The starting design is a 92-residue helical minibinder that lays its third and fourth helices against a Sel1 repeat family protein from Pseudomonas. Every structure here is a computed model, and every binding outcome is a prediction drawn from it.

Target: MLWRLKARIGYWLARRLFHWSWFVRQARGWAWLEGQFSRMANLGDVGAQSFYGHILTFRGQGLGAREEGVRLLRLAALAGDGKAAYQVGVISLAGTTSKAPDPVEAARWWTLAAKAGHPLAEIKLKALEARDR

Starting design: DEEEELEKRFRFIELKLNNAKDADDLESAKNELIDLIKDIDDDDDDDDDEIIDRLDELISEVFFDKIFSLSSSSDSDEIAKILLEFLEKIFE

This is the structural model for those sequences.
Amino acid sequence: MLWRLKARIGYWLARRLFHWSWFVRQARGWAWLEGQFSRMANLGDVGAQSFYGHILTFRGQGLGAREEGVRLLRLAALAGDGKAAYQVGVISLAGTTSKAPDPVEAARWWTLAAKAGHPLAEIKLKALEARDR
Amino acid sequence: DEEEELEKRFRFIELKLNNAKDADDLESAKNELIDLIKDIDDDDDDDDDEIIDRLDELISEVFFDKIFSLSSSSDSDEIAKILLEFLEKIFE
């Protein structure tokens, strides 16, 4: 019944409300926004995977939220999202609590980001090459 | 007829929203909007794409534009609570 309205507009309303910092400060407001972002990302929308994946990796609370962010970013990156591929490269080079720094993996992700047109990926690749000299 | 009466309800809520000047006005219009959506949801015709398009316009443009307008000139905490009640009741 309301599922058609929810599927059609809920995510985009949440995207508009995300820029309203006053609303986002409300715990219930943020919880509702995250629900809409998570739903659209889990339905396979690449843009939502990239968007929510970035939020979780940057602002996520706890290990589970940040791991979910990386999972979403990898899905978006493999689907051709250059911002997601770039960020996965950054995370791969830095490492996480569960995974050591991996410059080889970072280079692979940044190669994908460069193919997708990300403006900083070639710079990062060149910096990695200079390190290895 | 039923279509004409429904359109009158859409226009009524739209007018209330356009004229709303504070949180009390907004809450009154929000309650009417919730009632409209629930009445449509109870009807077998709730699958009509034209009705969904009309609801989308009323919510996404009219209601939300008023939310943002009032939040800049009124108590933002109160406006956000009104919006949250709507979002939670309609979008679960």

Binder Phe64, Leu83, Leu84, Leu87 and Phe91 cover a hydrophobic target surface that includes Ile9, Leu13, Leu17, Phe23 and Trp32. Acidic binder residues pair with target Arg4, Arg8, Arg16 and Arg28. Each candidate is made from the best design so far, the incumbent, and its mutations carry forward only if it takes over.

## Candidate 1

With isoleucine in place of Leu83 and arginine in place of Glu88, engagement with the target likely fades. Ile83 keeps target Leu17 and Phe23 and adds Trp20. Arg88 turns a salt bridge with target Arg28 into a meeting of like charges, the more probable cause.

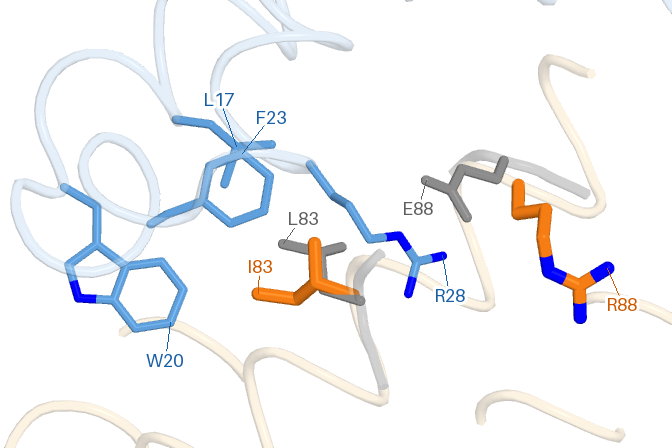
Isoleucine at 83 and arginine at 88 near target Leu17, Trp20, Phe23 and Arg28, with old side chains gray, new ones orange and target residues blue. Only one of the repeated predictions is pictured each time, with dashes for its possible hydrogen bonds; the text counts only contacts that most of the models share.

## Candidate 2

Asparagine in place of Asp56, leucine in place of Asp75 and valine in place of Ile79 give a binder predicted to hold far less tightly than the incumbent. Asn56 only grazes target Ile9, where aspartate packed, and binder Leu83 loses target Leu17. Positions 75 and 79 make no lasting target contact but might affect the fold.

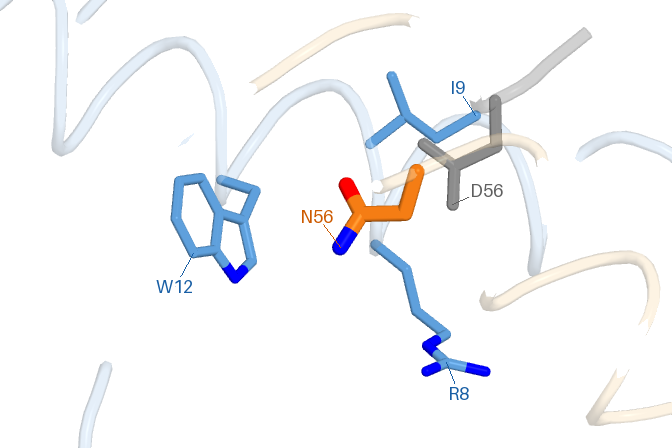
Asparagine at 56, with target Arg8, Ile9 and Trp12.

## Candidate 3

Phenylalanine in place of Asp41, lysine in place of Asp65 and methionine in place of Leu87 are computed to be unfavorable. Phe41 adds target Leu5, and Met87 adds target Leu13 and Leu17. However, the pose shifts, and target Arg16 loses its salt bridge to position 65 and its hydrogen bond to binder Ser60, perhaps outweighing the extra packing.

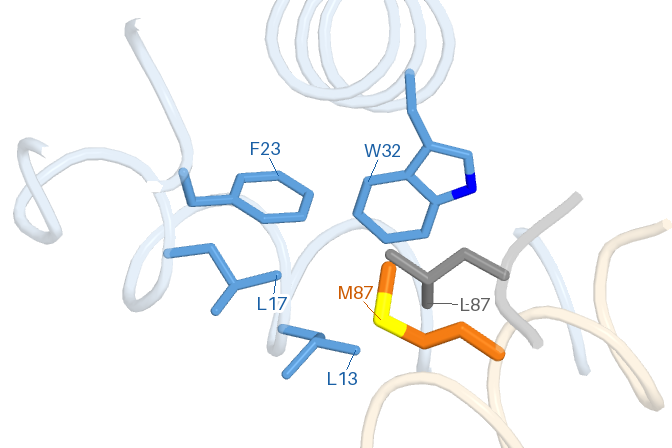
Methionine at 87, with target Leu13, Leu17, Phe23 and Trp32.

## Candidate 4

With glutamine in place of Phe68, tryptophan in place of Ser71 and asparagine in place of Leu83, engagement likely weakens. Positions 68 and 71 still meet target Trp20, but Asn83 scarcely reaches target Leu17 and Phe23. A polar amide is probably a poor substitute for leucine on this greasy patch.

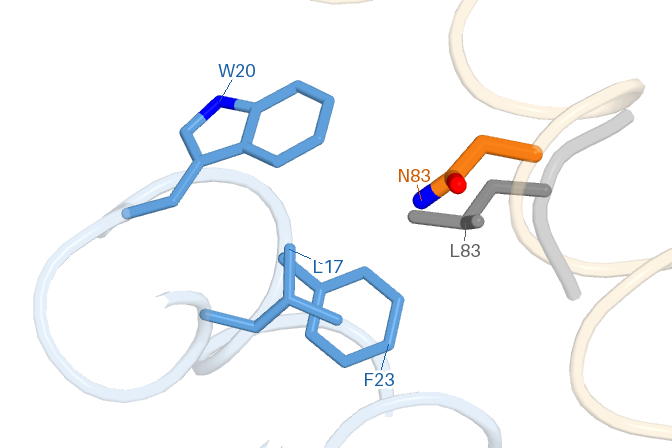
Asparagine at 83, with target Leu17, Trp20 and Phe23.

## Candidate 5

With arginine in place of Ala80 and glutamate in place of Lys81, the binder is predicted to bind more tightly. Position 80 stays against target Trp22. Glu81 forms a salt bridge with target Arg28 where lysine had no stable contact, a plausible source of the gain, though neither mutation is tested alone. This candidate becomes the incumbent.

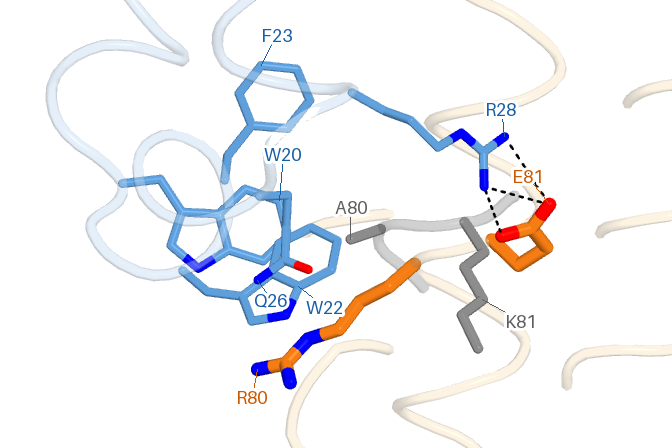
Arginine at 80 and glutamate at 81, with target Trp22 and Arg28.

## Candidate 6

Lysine in place of Leu55, glutamate in place of Ser60 and alanine in place of Leu84 are strongly unfavorable in the prediction. No reliable pose emerges, so the new contacts are unknown. Leu55 had covered target Leu5, and Leu84 target Trp22, Phe23 and Arg28; charging one and shortening the other may undo that packing.

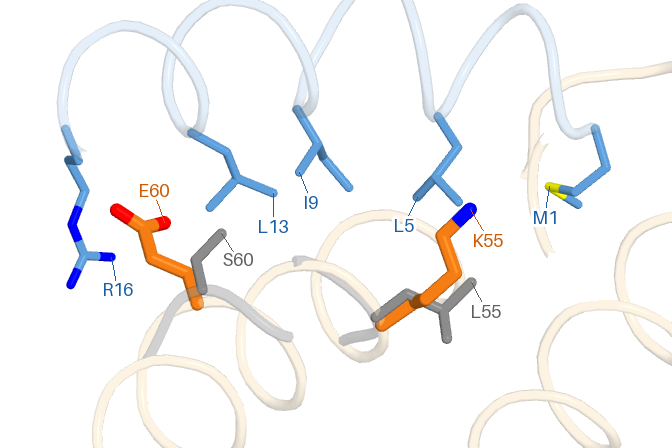
Glutamate at 60 and lysine at 55, laid onto the earlier pose beside target Leu5, Ile9 and Arg16.

## Candidate 7

With glutamine in place of Ile52, lysine in place of Arg80 and valine in place of Ile90, engagement likely intensifies. Position 52 moves from target Arg8 to Leu5, Lys80 lies against target Trp20 as well as Trp22, and Val90 stays peripheral. Binder Asp41 gains a salt bridge to target Lys6, while those to target Arg4 and Arg8 disappear. Lysine's long chain and positive tip suit aromatic rings, but the credit cannot be divided. All three mutations enter the incumbent.

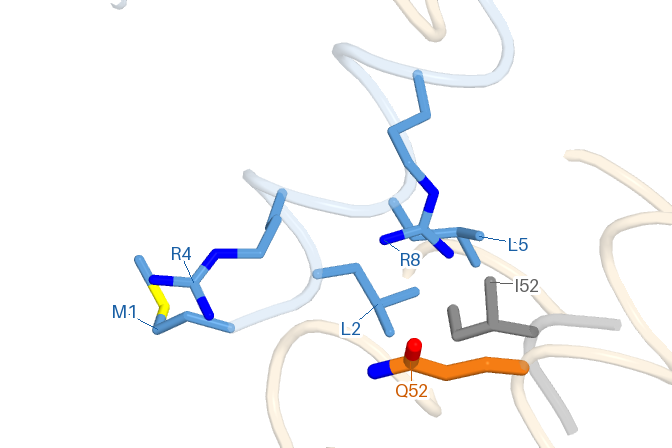
Glutamine at 52, with target Leu2, Arg4, Leu5 and Arg8.

## Candidate 8

With proline in place of Asp65 and arginine in place of Lys80, the binder is expected to bind far less tightly. Arg80 keeps target Trp22 but loses Trp20. Position 65 has no persistent target contact before or after, although proline, lacking an amide hydrogen, may disrupt the third helix.

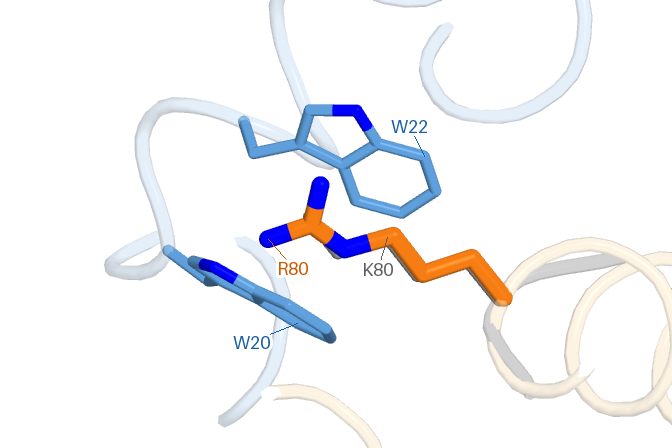
Arginine at 80, with target Trp20 and Trp22.

## Candidate 9

Arginine in place of Glu81 and aspartate in place of Glu85 are predicted to be unfavorable. Position 85 merely brushes target Arg28 either way, whereas Arg81 gives up the salt bridge to it. As in candidate 1, this target arginine appears to prefer acidic neighbors.

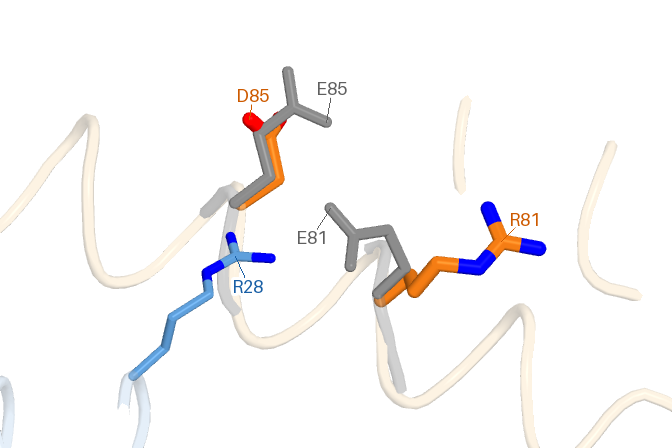
Arginine at 81 and aspartate at 85, with target Arg28.

## Candidate 10

With valine in place of Ile59, tryptophan in place of Lys80 and glutamine in place of Leu87, engagement likely falls sharply. The model settles on no trustworthy pose. The old side chains covered target Ile9, Trp20, Trp22, Phe23 and Trp32, so several hydrophobic patches may be disturbed at once.

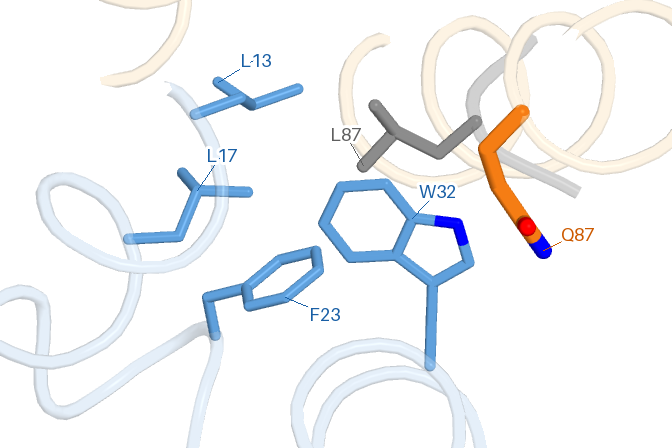
Glutamine at 87, with target Leu13, Leu17, Phe23 and Trp32.

## Candidate 11

Methionine in place of Gln52, tyrosine in place of Val90 and glutamine in place of Glu92 give looser predicted binding than the incumbent's. Met52 adds target Arg8, Tyr90 remains marginal, and position 92 shifts its backbone hydrogen bond from target Arg39 to Lys6. Salt bridges form at target Arg8 as one breaks at Lys6. These mixed changes offer no clear explanation.

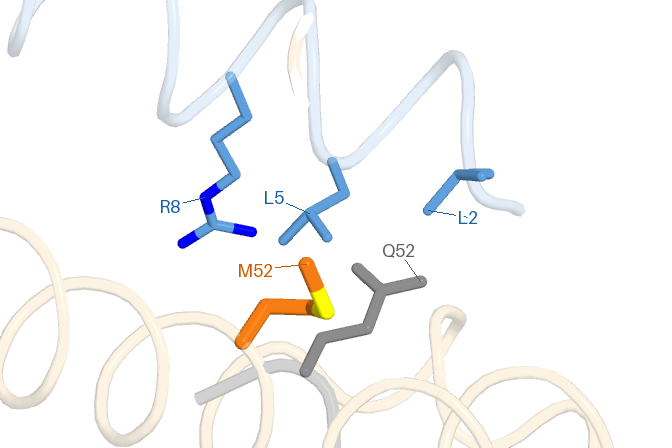
Methionine at 52, with target Leu2, Leu5 and Arg8.

## Candidate 12

Glutamate in place of Asp56 and alanine in place of Phe91 are computed to be highly unfavorable. Glu56 keeps target Ile9 and gains a salt bridge to Arg8. Phe91 had spanned target Lys6, Ile9, Gly10, Leu13 and Trp32, with backbone hydrogen bonds to Gln36 and Arg39. Alanine only skims Trp32, and the vacated space probably dominates.

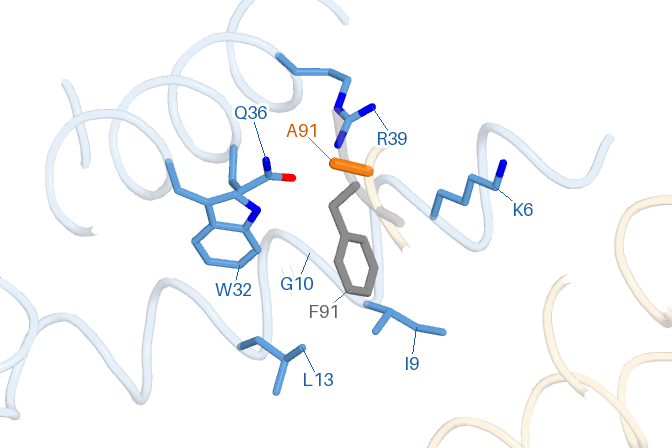
Alanine at 91, with target Lys6, Ile9, Gly10, Leu13 and Trp32.

## Candidate 13

With glutamate in place of Asp46 and leucine in place of Phe91, engagement likely declines. Position 46 hardly meets the target in either form. Leu91 retains target Lys6, Ile9 and Trp32 but misses Gly10 and Leu13, suggesting that a smaller hydrophobe does only part of the ring's work.

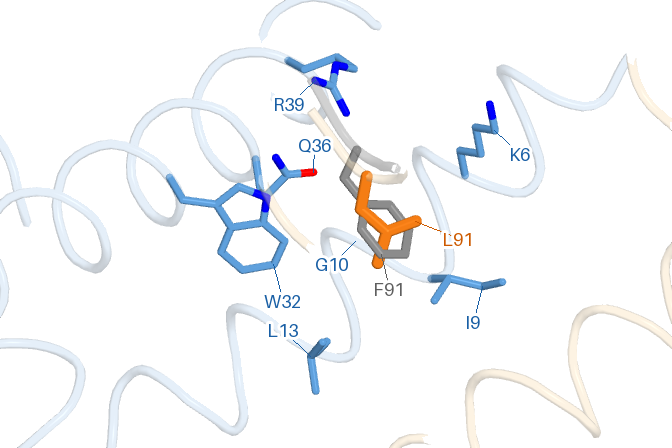
Leucine at 91, with target Lys6, Ile9, Gly10, Leu13 and Trp32.

## Candidate 14

With phenylalanine in place of Ser60, aspartate in place of Glu88 and alanine in place of Val90, the binder is predicted to hold much less tightly. Phe60 extends from target Trp12 onto Leu13 and Arg16, Asp88 preserves the salt bridge, and Ala90 gains a backbone hydrogen bond to target Lys6. Elsewhere, contacts with target Leu2 and Trp20 are lost, so the ring may upset how the binder sits.

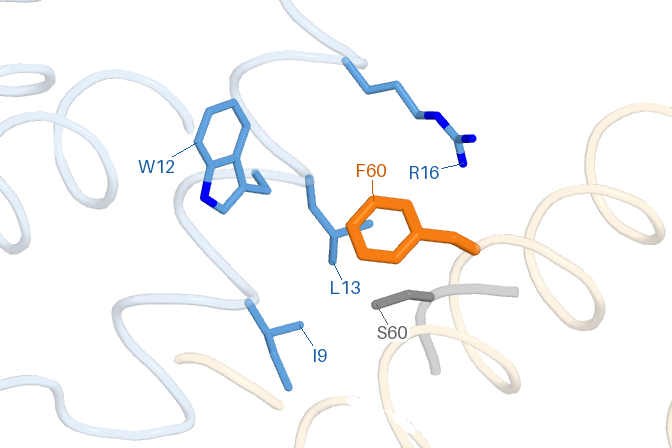
Phenylalanine at 60, with target Ile9, Trp12, Leu13 and Arg16.

## Candidate 15

Phenylalanine in place of each of Asp56, Ser60 and Leu84 is modeled as very unfavorable. Every ring touches more of the target than its predecessor, with Phe84 adding target Trp22, Gln26 and Gly29, while binder Ile40 loses target Leu2. The contacts do not explain so large a drop, though crowding is possible.

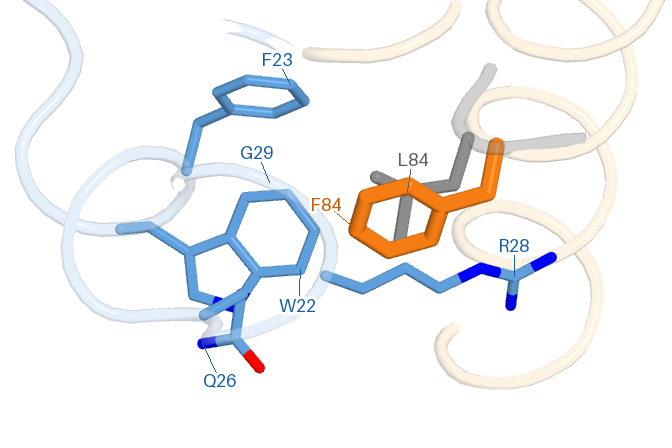
Phenylalanine at 84, with target Trp22, Phe23, Gln26, Arg28 and Gly29.

## Candidate 16

With alanine in place of Lys80 and methionine in place of Leu84, engagement likely diminishes. Met84 keeps target Phe23 and Arg28 and adds Gly29. Ala80 still meets target Trp22 but no longer reaches Trp20, again suggesting value in spanning both rings.

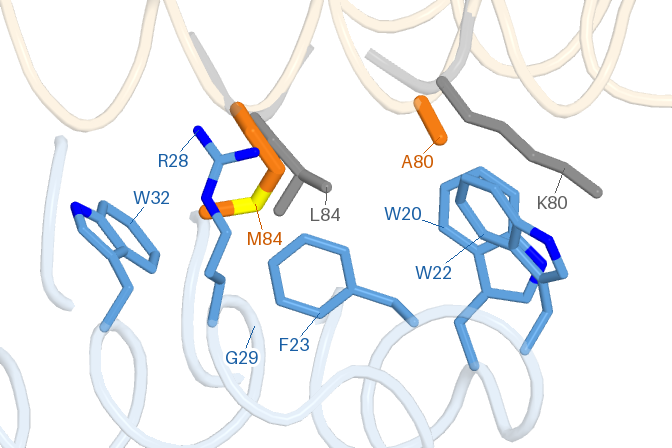
Methionine at 84 and alanine at 80, with target Trp20, Trp22, Phe23 and Arg28.

## Candidate 17

With arginine in place of Asp43 and alanine in place of Glu85, the binder is predicted to bind about as tightly as the incumbent, which stays. Arg43 gains only a glancing contact with target Met1, and position 85 remains at the fringe of target Arg28. Both sites seem too peripheral to matter much.

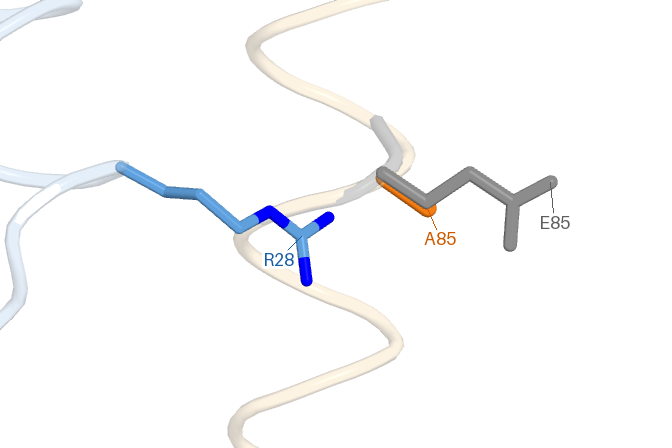
Alanine at 85, with target Arg28.

## What the predictions favor

The best design overall is candidate 7, which has a confidently modeled interface and far better predicted binding than the start. It differs from the start by Gln52, Lys80, Glu81 and Val90.

Final design: DEEEELEKRFRFIELKLNNAKDADDLESAKNELIDLIKDIDDDDDDDDDEIQDRLDELISEVFFDKIFSLSSSSDSDEIKEILLEFLEKVFE

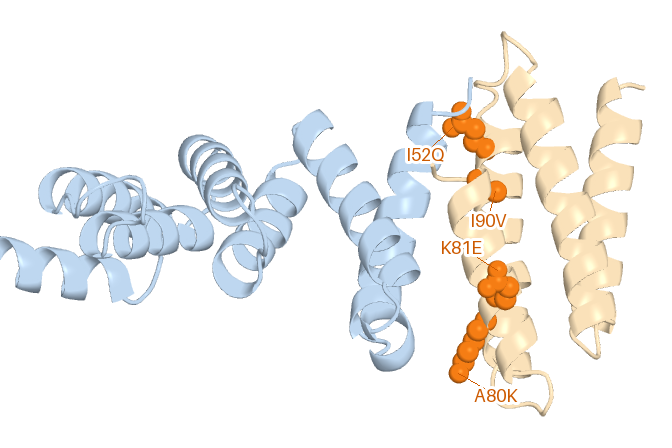
The whole final complex, with the target pale blue, the binder pale orange and side chains that differ from the start as orange spheres.

Because every candidate combines mutations, preferences at single positions are inferences. The predictions favor a hydrophobic center: phenylalanine at binder position 91 against target Gly10, Leu13 and Trp32, and leucines at 83, 84 and 87 around target Phe23. Binder Leu55, Ile59 and Phe64 extend this cover over target Leu5, Ile9, Leu13 and Leu17. Around that center, they favor lysine at 80 across target Trp20 and Trp22, glutamates at 81 and 88 beside target Arg28, aspartate at 56 and a small serine at 60.

They disfavor positive charge near target Arg28, polar or shortened side chains in the hydrophobic center, proline within the third helix and bulky rings around position 60, even where the added bulk touches more of the target.